Side-chain edits to a minibinder against a Chloroflexota CBS domain protein

A tyrosine on a helix of the target, a CBS domain-containing protein from Chloroflexota, offered an aromatic ring in a largely polar site. The binder was a helical protein of 93 residues. Structures and effects on binding were computed rather than measured, and are best read as plausible estimates.

Target sequence: MEVLMNYHLTAQEIMQTEIASISGNASVREAVLAMRYNGTRSLLVFLSDDTKTYGIISYTDVVHKVLAEGKDASQVLVRSIATIPAHTILADTTIQYIAQVFREHNIGHAPVLDEKHRVIGVVSMTDLITEGISEPE

Starting binder: SLSPEEQEALEKAKQIVEDAMRRMRETDDPEEMARIFREALEKIEKLIDEFRKKHGPPSLKLGKEIWQQIKKARNFLDELLERQEREEERRRR

Folding the sequences together gives this model.
């Protein structure tokens, strides 16, 4: 009864603006260190041989594609398990539609783009829950 | 800003990376370059493990600075490997 559903909020309003990144040529071991040292659960992935395309790698990718497969993280390249190209969200997309995109593509993190298609942040399932469901003041 | 202990750890990480990059320049063998990078990463991880035992977990700020050092070494390695690929392609012509 006393819960607020903040469906009107947009990606730009809830996203994290500090963006950590990694080379697609790095190992997954490096990615895990990057996430730990940056305090994040996802990283943008850049490719040296294709500067127009970028991806995203998250905890979920590592768990599903490395740990569940019994692989050695130091022997797996980021580009081999990242989502490339990343599924993106426009800055003015509302929480409800972001959640639909996450469900449709089975993802938990997405880069947020401004009107000039520049990456301005990353929105996550945690952001959706934390900002989308709140208590009245 | 970083505490004196954190600044000391960061300076050690910087030295590890500088030494690794110098050693990478001294070889033409891509496998040795990669091995030097892996050794540097292991040395940095050991440095942080020792820091954690003595001072507790590093701050987020120290973590980000250490990651920048690792990223610097990775980028340097990648640049060297790309130069070798371009040199090899020229020799085939």
């Amino acid at each position: 009864m006393e819960v607020l559903m903040n469906y009107h909020l947009t990606a730009q309003e809830i996203m994290q603006t500090e963006i950590a990144s990694i080379s697609g040529n790095a190992s997954v071991r490096e990615a895990v260190l990057a996430m730990r040292y940056n305090g994040t659960r996802s990283l943008l992935v850049f490719l040296s041989d294709d500067t127009k395309t970028y991806g995203i790698i998250s905890y979920t990718d590592v768990v599903h594609k490395v740990l569940a497969e019994g692989k050695d993280a130091s022997q797996v390249l980021v580009r081999s398990i990242a989502t490339i190209p990343a599924h993106t969200i426009l800055a003015d997309t509302t929480i409800q539609y972001i959640a639909q995109v996450f469900r449709e593509h089975n993802i938990g993190h997405a880069p947020v783009l401004d009107e000039k298609h520049r990456v301005i942040g990353v929105v996550s399932m945690t952001d959706l829950i934390t900002e989308g469901i709140s208590e009245p003041e | 800003s970083l505490s004196p202990e954190e600044q000391e750890a960061l300076e050690k990480a910087k030295q590890i990376v500088e030494d690794a990059m110098r050693r990478m320049r001294e070889t033409d063998d891509p496998e040795e370059m990669a091995r030097i990078f892996r050794e540097a990463l292991e040395k940095i991880e050991k440095l942080i493990d020792e820091f954690r035992k003595k001072h507790g977990p590093p701050s987020l700020k120290l973590g980000k600075e250490i990651w920048q050092q690792i990223k610097k070494a990775r980028n340097f390695l990648d640049e060297l490997l790309e130069r070798q690929e371009r040199e090899e392609e020229r020799r085939r012509r």

The starting binder faced the site with its second and third helices and served as the first reference. Each variant was made from the reference, the best design so far, and compared with it.

The first variant combined P4E, W67Y and R74F. Binder Pro4, in helix 1, had no lasting contact. In helix 3, Trp67 lay against target Ile22, Ala34 and Tyr37, and Arg74 formed a salt bridge with target Glu30. The variant was predicted to bind much worse and could not be placed reliably. Either helix 3 edit could have been responsible.

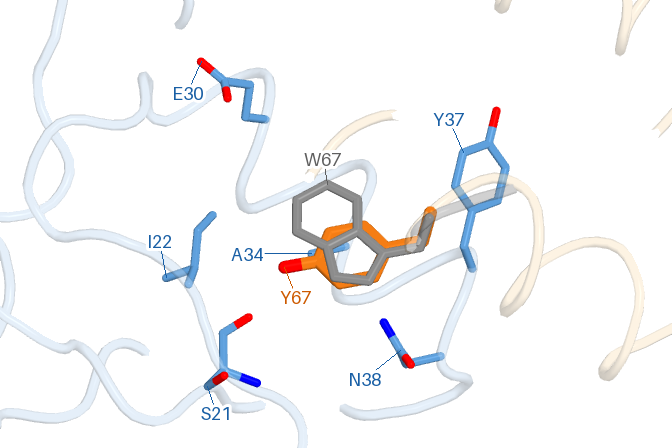
W67Y laid onto the reference pose near target Ile22, Ala34 and Tyr37, with the old side chain gray, the new one orange and target residues blue. Each close-up shows one of several predicted models, with close polar atoms joined by dashes; the text counts only contacts that most of the models share.

D78W replaced a helix 3 aspartate that grazed target Ser23 and Asn25. It was expected to weaken binding greatly. No dependable pose emerged, perhaps because a large ring suited this polar edge poorly.

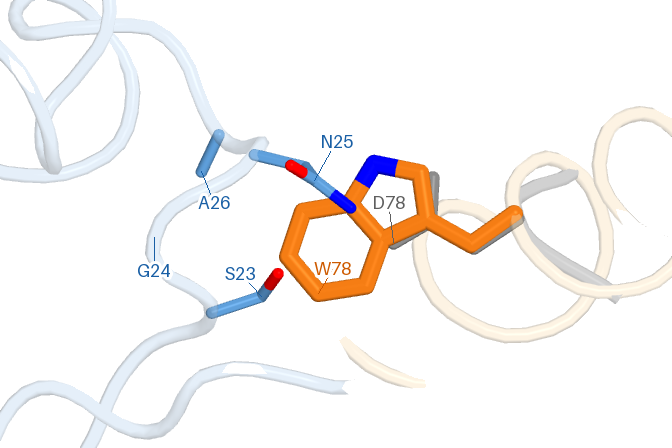
D78W laid onto the reference pose near target Ser23 and Asn25.

D78L put leucine at the same site beside target Ser23 and Asn25. Predicted binding was sharply diminished, and the placement was again uncertain. Since the smaller leucine also failed, losing aspartate's charge or polarity seemed a likelier cause than bulk alone.

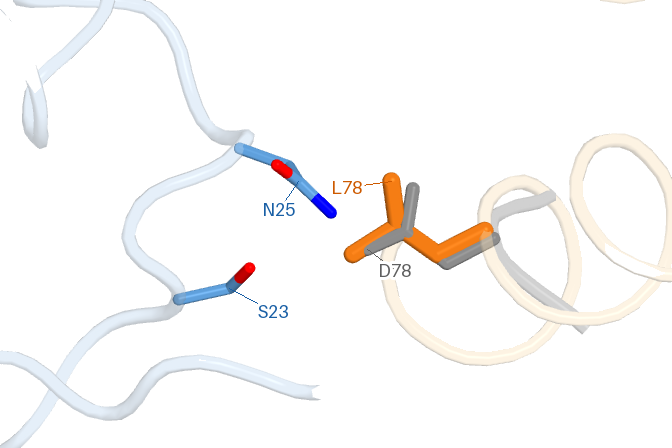
D78L laid onto the reference pose near target Ser23 and Asn25.

E42D shortened a helix 2 glutamate with no regular partner, while R74F removed the arginine paired with target Glu30. The variant was predicted to bind far worse and had no settled pose. Both variants containing R74F had now failed, implicating the lost salt bridge without isolating it.

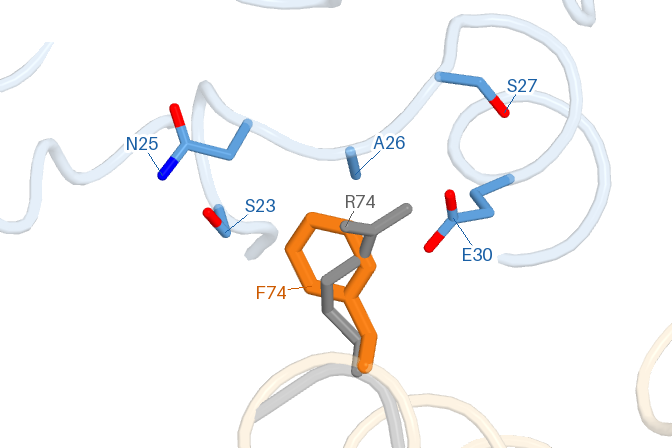
R74F laid onto the reference pose near target Ser23 and Glu30.

E45Q and I48V altered helix 2, where Glu45 paired with target Arg29 and rested on target Leu33, and Ile48 brushed target Tyr37. The edits were expected to weaken binding severely. With no trustworthy pose, the lost charge and the shorter hydrophobic side chain both remained possible causes.

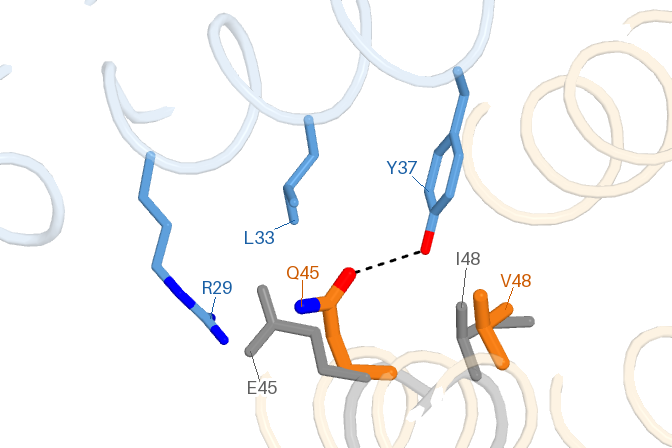
E45Q and I48V with target Arg29, Leu33 and Tyr37.

E42R, L60E and R74K changed the binder's unengaged Glu42, its helix 3 Leu60, which leaned on target Asn38, and its partner for target Glu30. Computed binding fell steeply, and the pose was unresolved. Keeping a positive charge at position 74 was not enough in this combination.

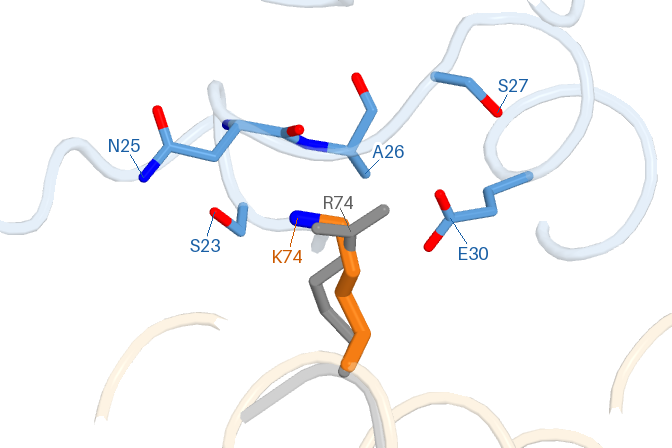
R74K laid onto the reference pose near target Ser23 and Glu30.

K64T replaced a helix 3 lysine that paired with target Glu18, lay against target Asn38 and shared a backbone hydrogen bond with target Tyr37. The variant was predicted to bind worse. Threonine only skimmed target Tyr37 and Asn38, although binder Trp67 gained a hydrogen bond to the backbone of target Ser21. The missing salt bridge probably contributed.

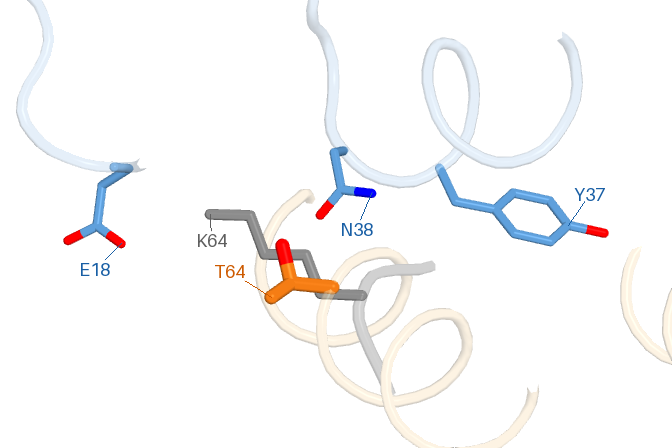
K64T with target Glu18, Tyr37 and Asn38.

L41F enlarged a helix 2 leucine touching target Leu33, and L60A trimmed the one touching target Asn38. Together they were expected to leave binding about as it was. Binder Phe41 spread across target Arg29, Glu30 and Leu33, while Ala60 scarcely reached target Tyr37. That tyrosine gained packing from binder Ile48 but lost binder Ile66, Ile70 and the backbone bond to Lys64. Gains and losses apparently cancelled, and neither edit was kept.

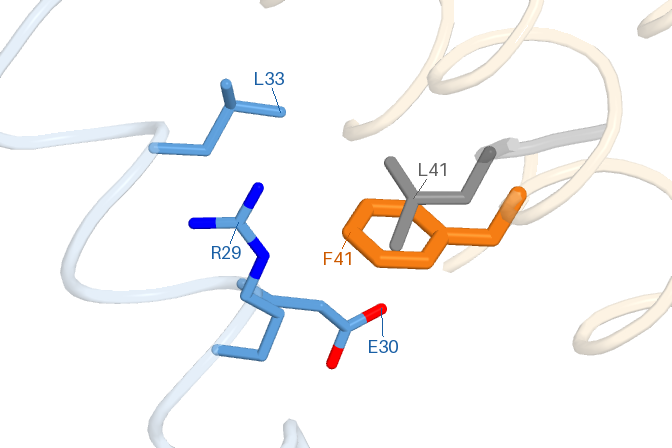
L41F with target Arg29, Glu30 and Leu33.

L60Q exchanged the leucine on target Asn38 for a polar amide. Predicted binding was diminished, and no clear pose was found. As alanine had been tolerated alongside L41F, nonpolar character may have mattered more here than size.

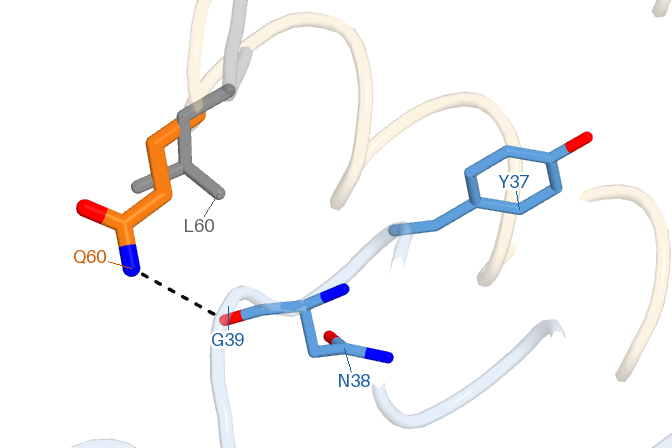
L60Q with target Tyr37, Asn38 and Gly39.

I48M changed the isoleucine that only brushed target Tyr37. The variant was predicted to bind better and became the reference. Met48 settled against the tyrosine, presumably because its longer, flexible chain could reach the ring. Binder Glu45 gained a hydrogen bond to that tyrosine but lost its bridge to target Arg29, and binder Trp67 lost contact with the tyrosine.

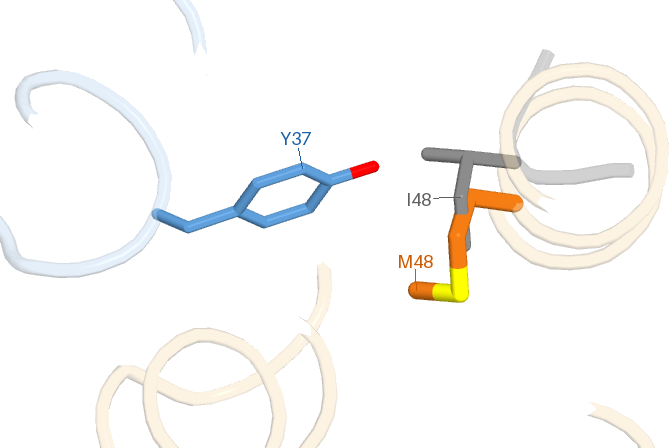
I48M with target Tyr37.

E45K reversed the charge of the glutamate that now lay against target Leu33 and Tyr37 and hydrogen-bonded to the latter. It was expected to weaken binding greatly. The binder could not be positioned with confidence, plausibly because nearby target Arg29 and Arg36 repelled the lysine.

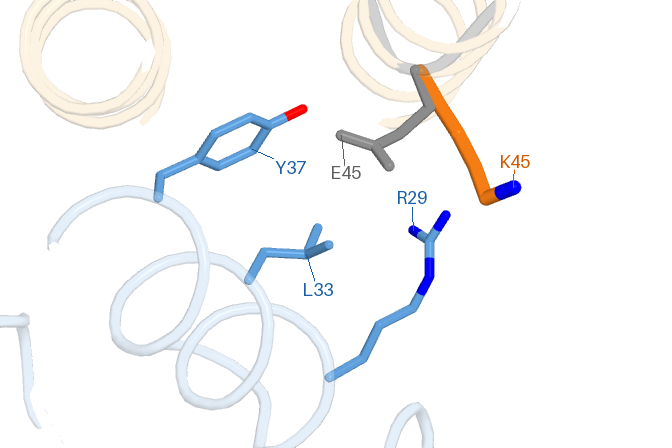
E45K laid onto the reference pose near target Arg29, Leu33 and Tyr37.

E42D in helix 2 and N75F in helix 3 replaced residues without persistent target contacts. Predicted binding was greatly enhanced, and both edits joined I48M in the reference. Asp42 formed a salt bridge with target Arg29, binder Trp67 gained contact with target Glu30, and Phe75 remained unengaged. The new bridge was the most visible explanation, though neither edit was tested alone. The result also pointed to R74F as the problem in the earlier E42D pairing.

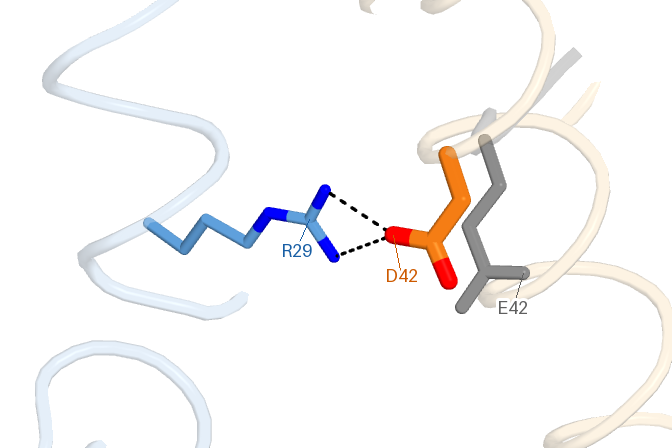
E42D with target Arg29.

L41E, K64R and R74M changed the leucine now resting on target Arg29 and the salt-bridge partners of target Glu18 and Glu30. The variant was predicted to bind much worse and lacked a reliable pose. Losing Arg74 fitted the earlier pattern, but an acid at position 41, near target Glu30, could also have hurt, as could K64R.

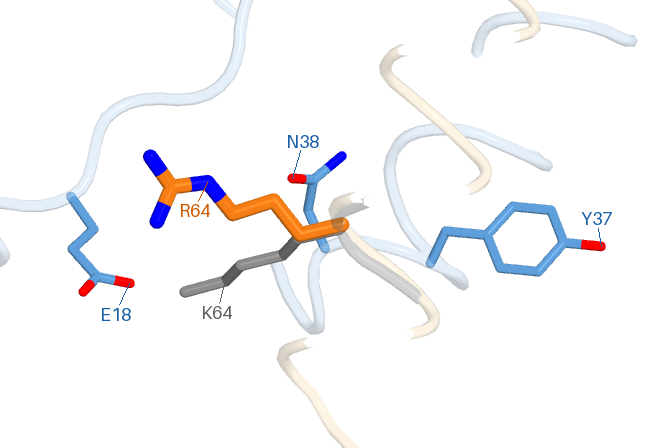
K64R laid onto the reference pose near target Glu18, Tyr37 and Asn38.

R74Q neutralized the partner of target Glu30, and E82W replaced a helix 3 glutamate in marginal contact with target Ser48. The pair was expected to weaken binding sharply. Gln74 still hydrogen-bonded to target Glu30, while Trp82 found no stable partner. A neutral hydrogen bond seemed a poor substitute for the salt bridge, although E82W may have shared the blame.

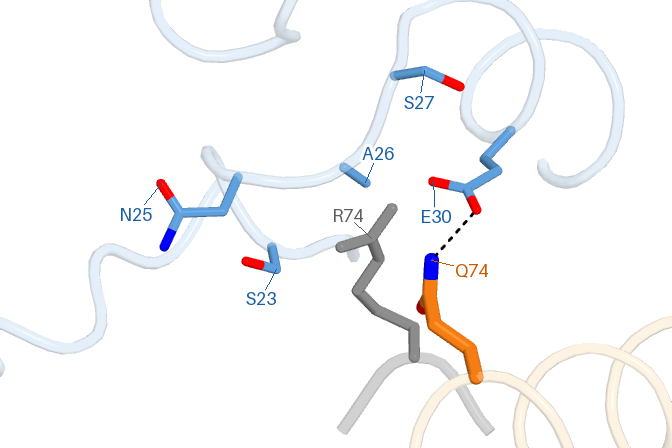
R74Q with target Ser23, Ser27 and Glu30.

R52E reversed the charge of a helix 2 arginine with no sustained contact. Predicted binding was roughly preserved, and the reference stood. Binder Glu52 and Asp49 formed salt bridges with target Arg36, while binder Glu45 switched from that arginine to target Arg29. The contacts did not explain why the added pairing brought no clear gain.

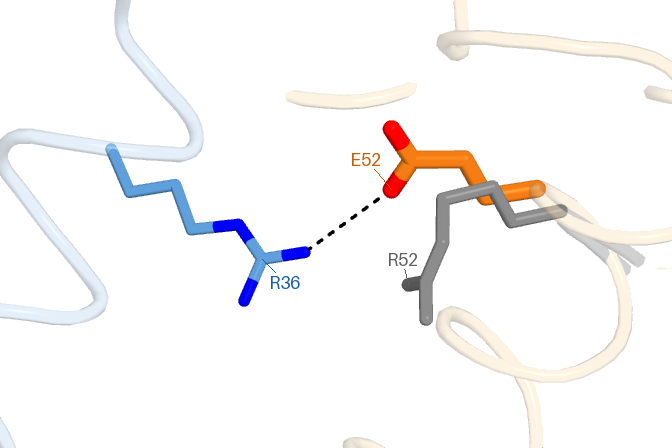
R52E with target Arg36.

R52E was then combined with I66V and W67S in helix 3. Ile66 had rested on target Tyr37, and Trp67 on target Ile22, Glu30, Ala34 and Asn38. The variant was predicted to bind better, and all three edits were kept. Val66 stayed on the tyrosine, Ser67 hydrogen-bonded to target Asn38, and the salt bridges rearranged as with R52E alone. Because that edit had been neutral by itself, the gain probably required one or both helix 3 edits, perhaps through a better polar match to the asparagine.

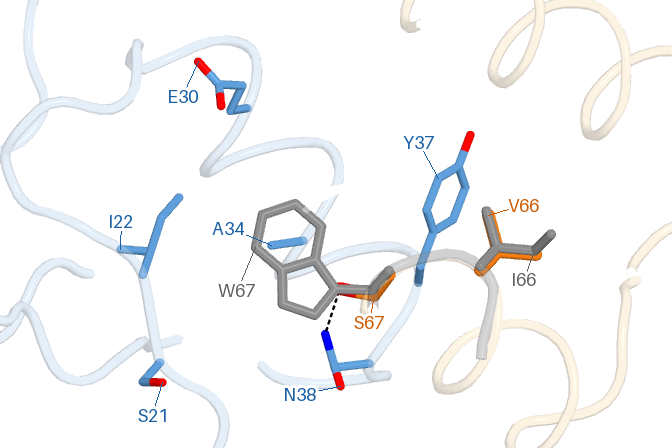
W67S and I66V with target Ile22, Ala34, Tyr37 and Asn38.

This design, carrying E42D, I48M, R52E, I66V, W67S and N75F, was the best overall. It had a confidently modelled interface and was predicted to bind far better than the start.

Final binder: SLSPEEQEALEKAKQIVEDAMRRMRETDDPEEMARIFREALDKIEKLMDEFEKKHGPPSLKLGKEVSQQIKKARFFLDELLERQEREEERRRR

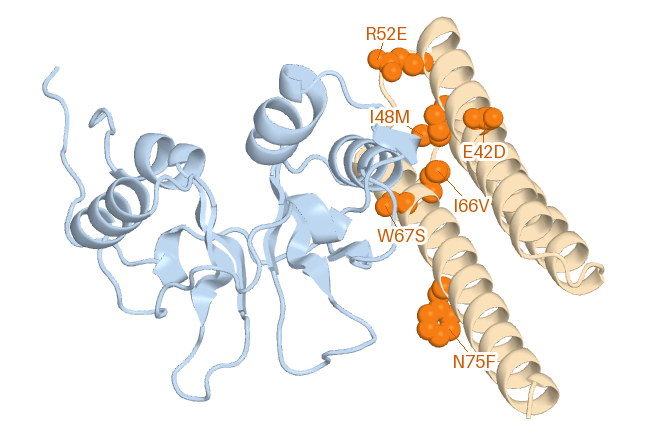
The final complex, with the target pale blue, the binder pale orange and side chains that differ from the start as orange spheres.

Overall, the predictions favored nonpolar side chains around target Tyr37, supplied by binder Met48, Val66 and Ile70, with I48M the only edit that helped on its own. Binder Phe37 and Leu41 covered target Glu30, with the leucine also on target Arg29, while nonpolar Leu60 and the small, polar Ser67 met target Asn38. The favored charges complemented the target's: acids at binder positions 42 and 45 for target Arg29, Lys64 for target Glu18, and Arg74 for target Glu30. Binder Lys71 hydrogen-bonded to target Ser21, and acids at positions 49 and 52 paired with target Arg36, though without a clear benefit of their own. The predictions disfavored lysine at binder position 45, glutamine at 60, threonine at 64 and hydrophobic replacements for Asp78. Every variant lacking Arg74 was also predicted to bind far worse, although each carried other edits.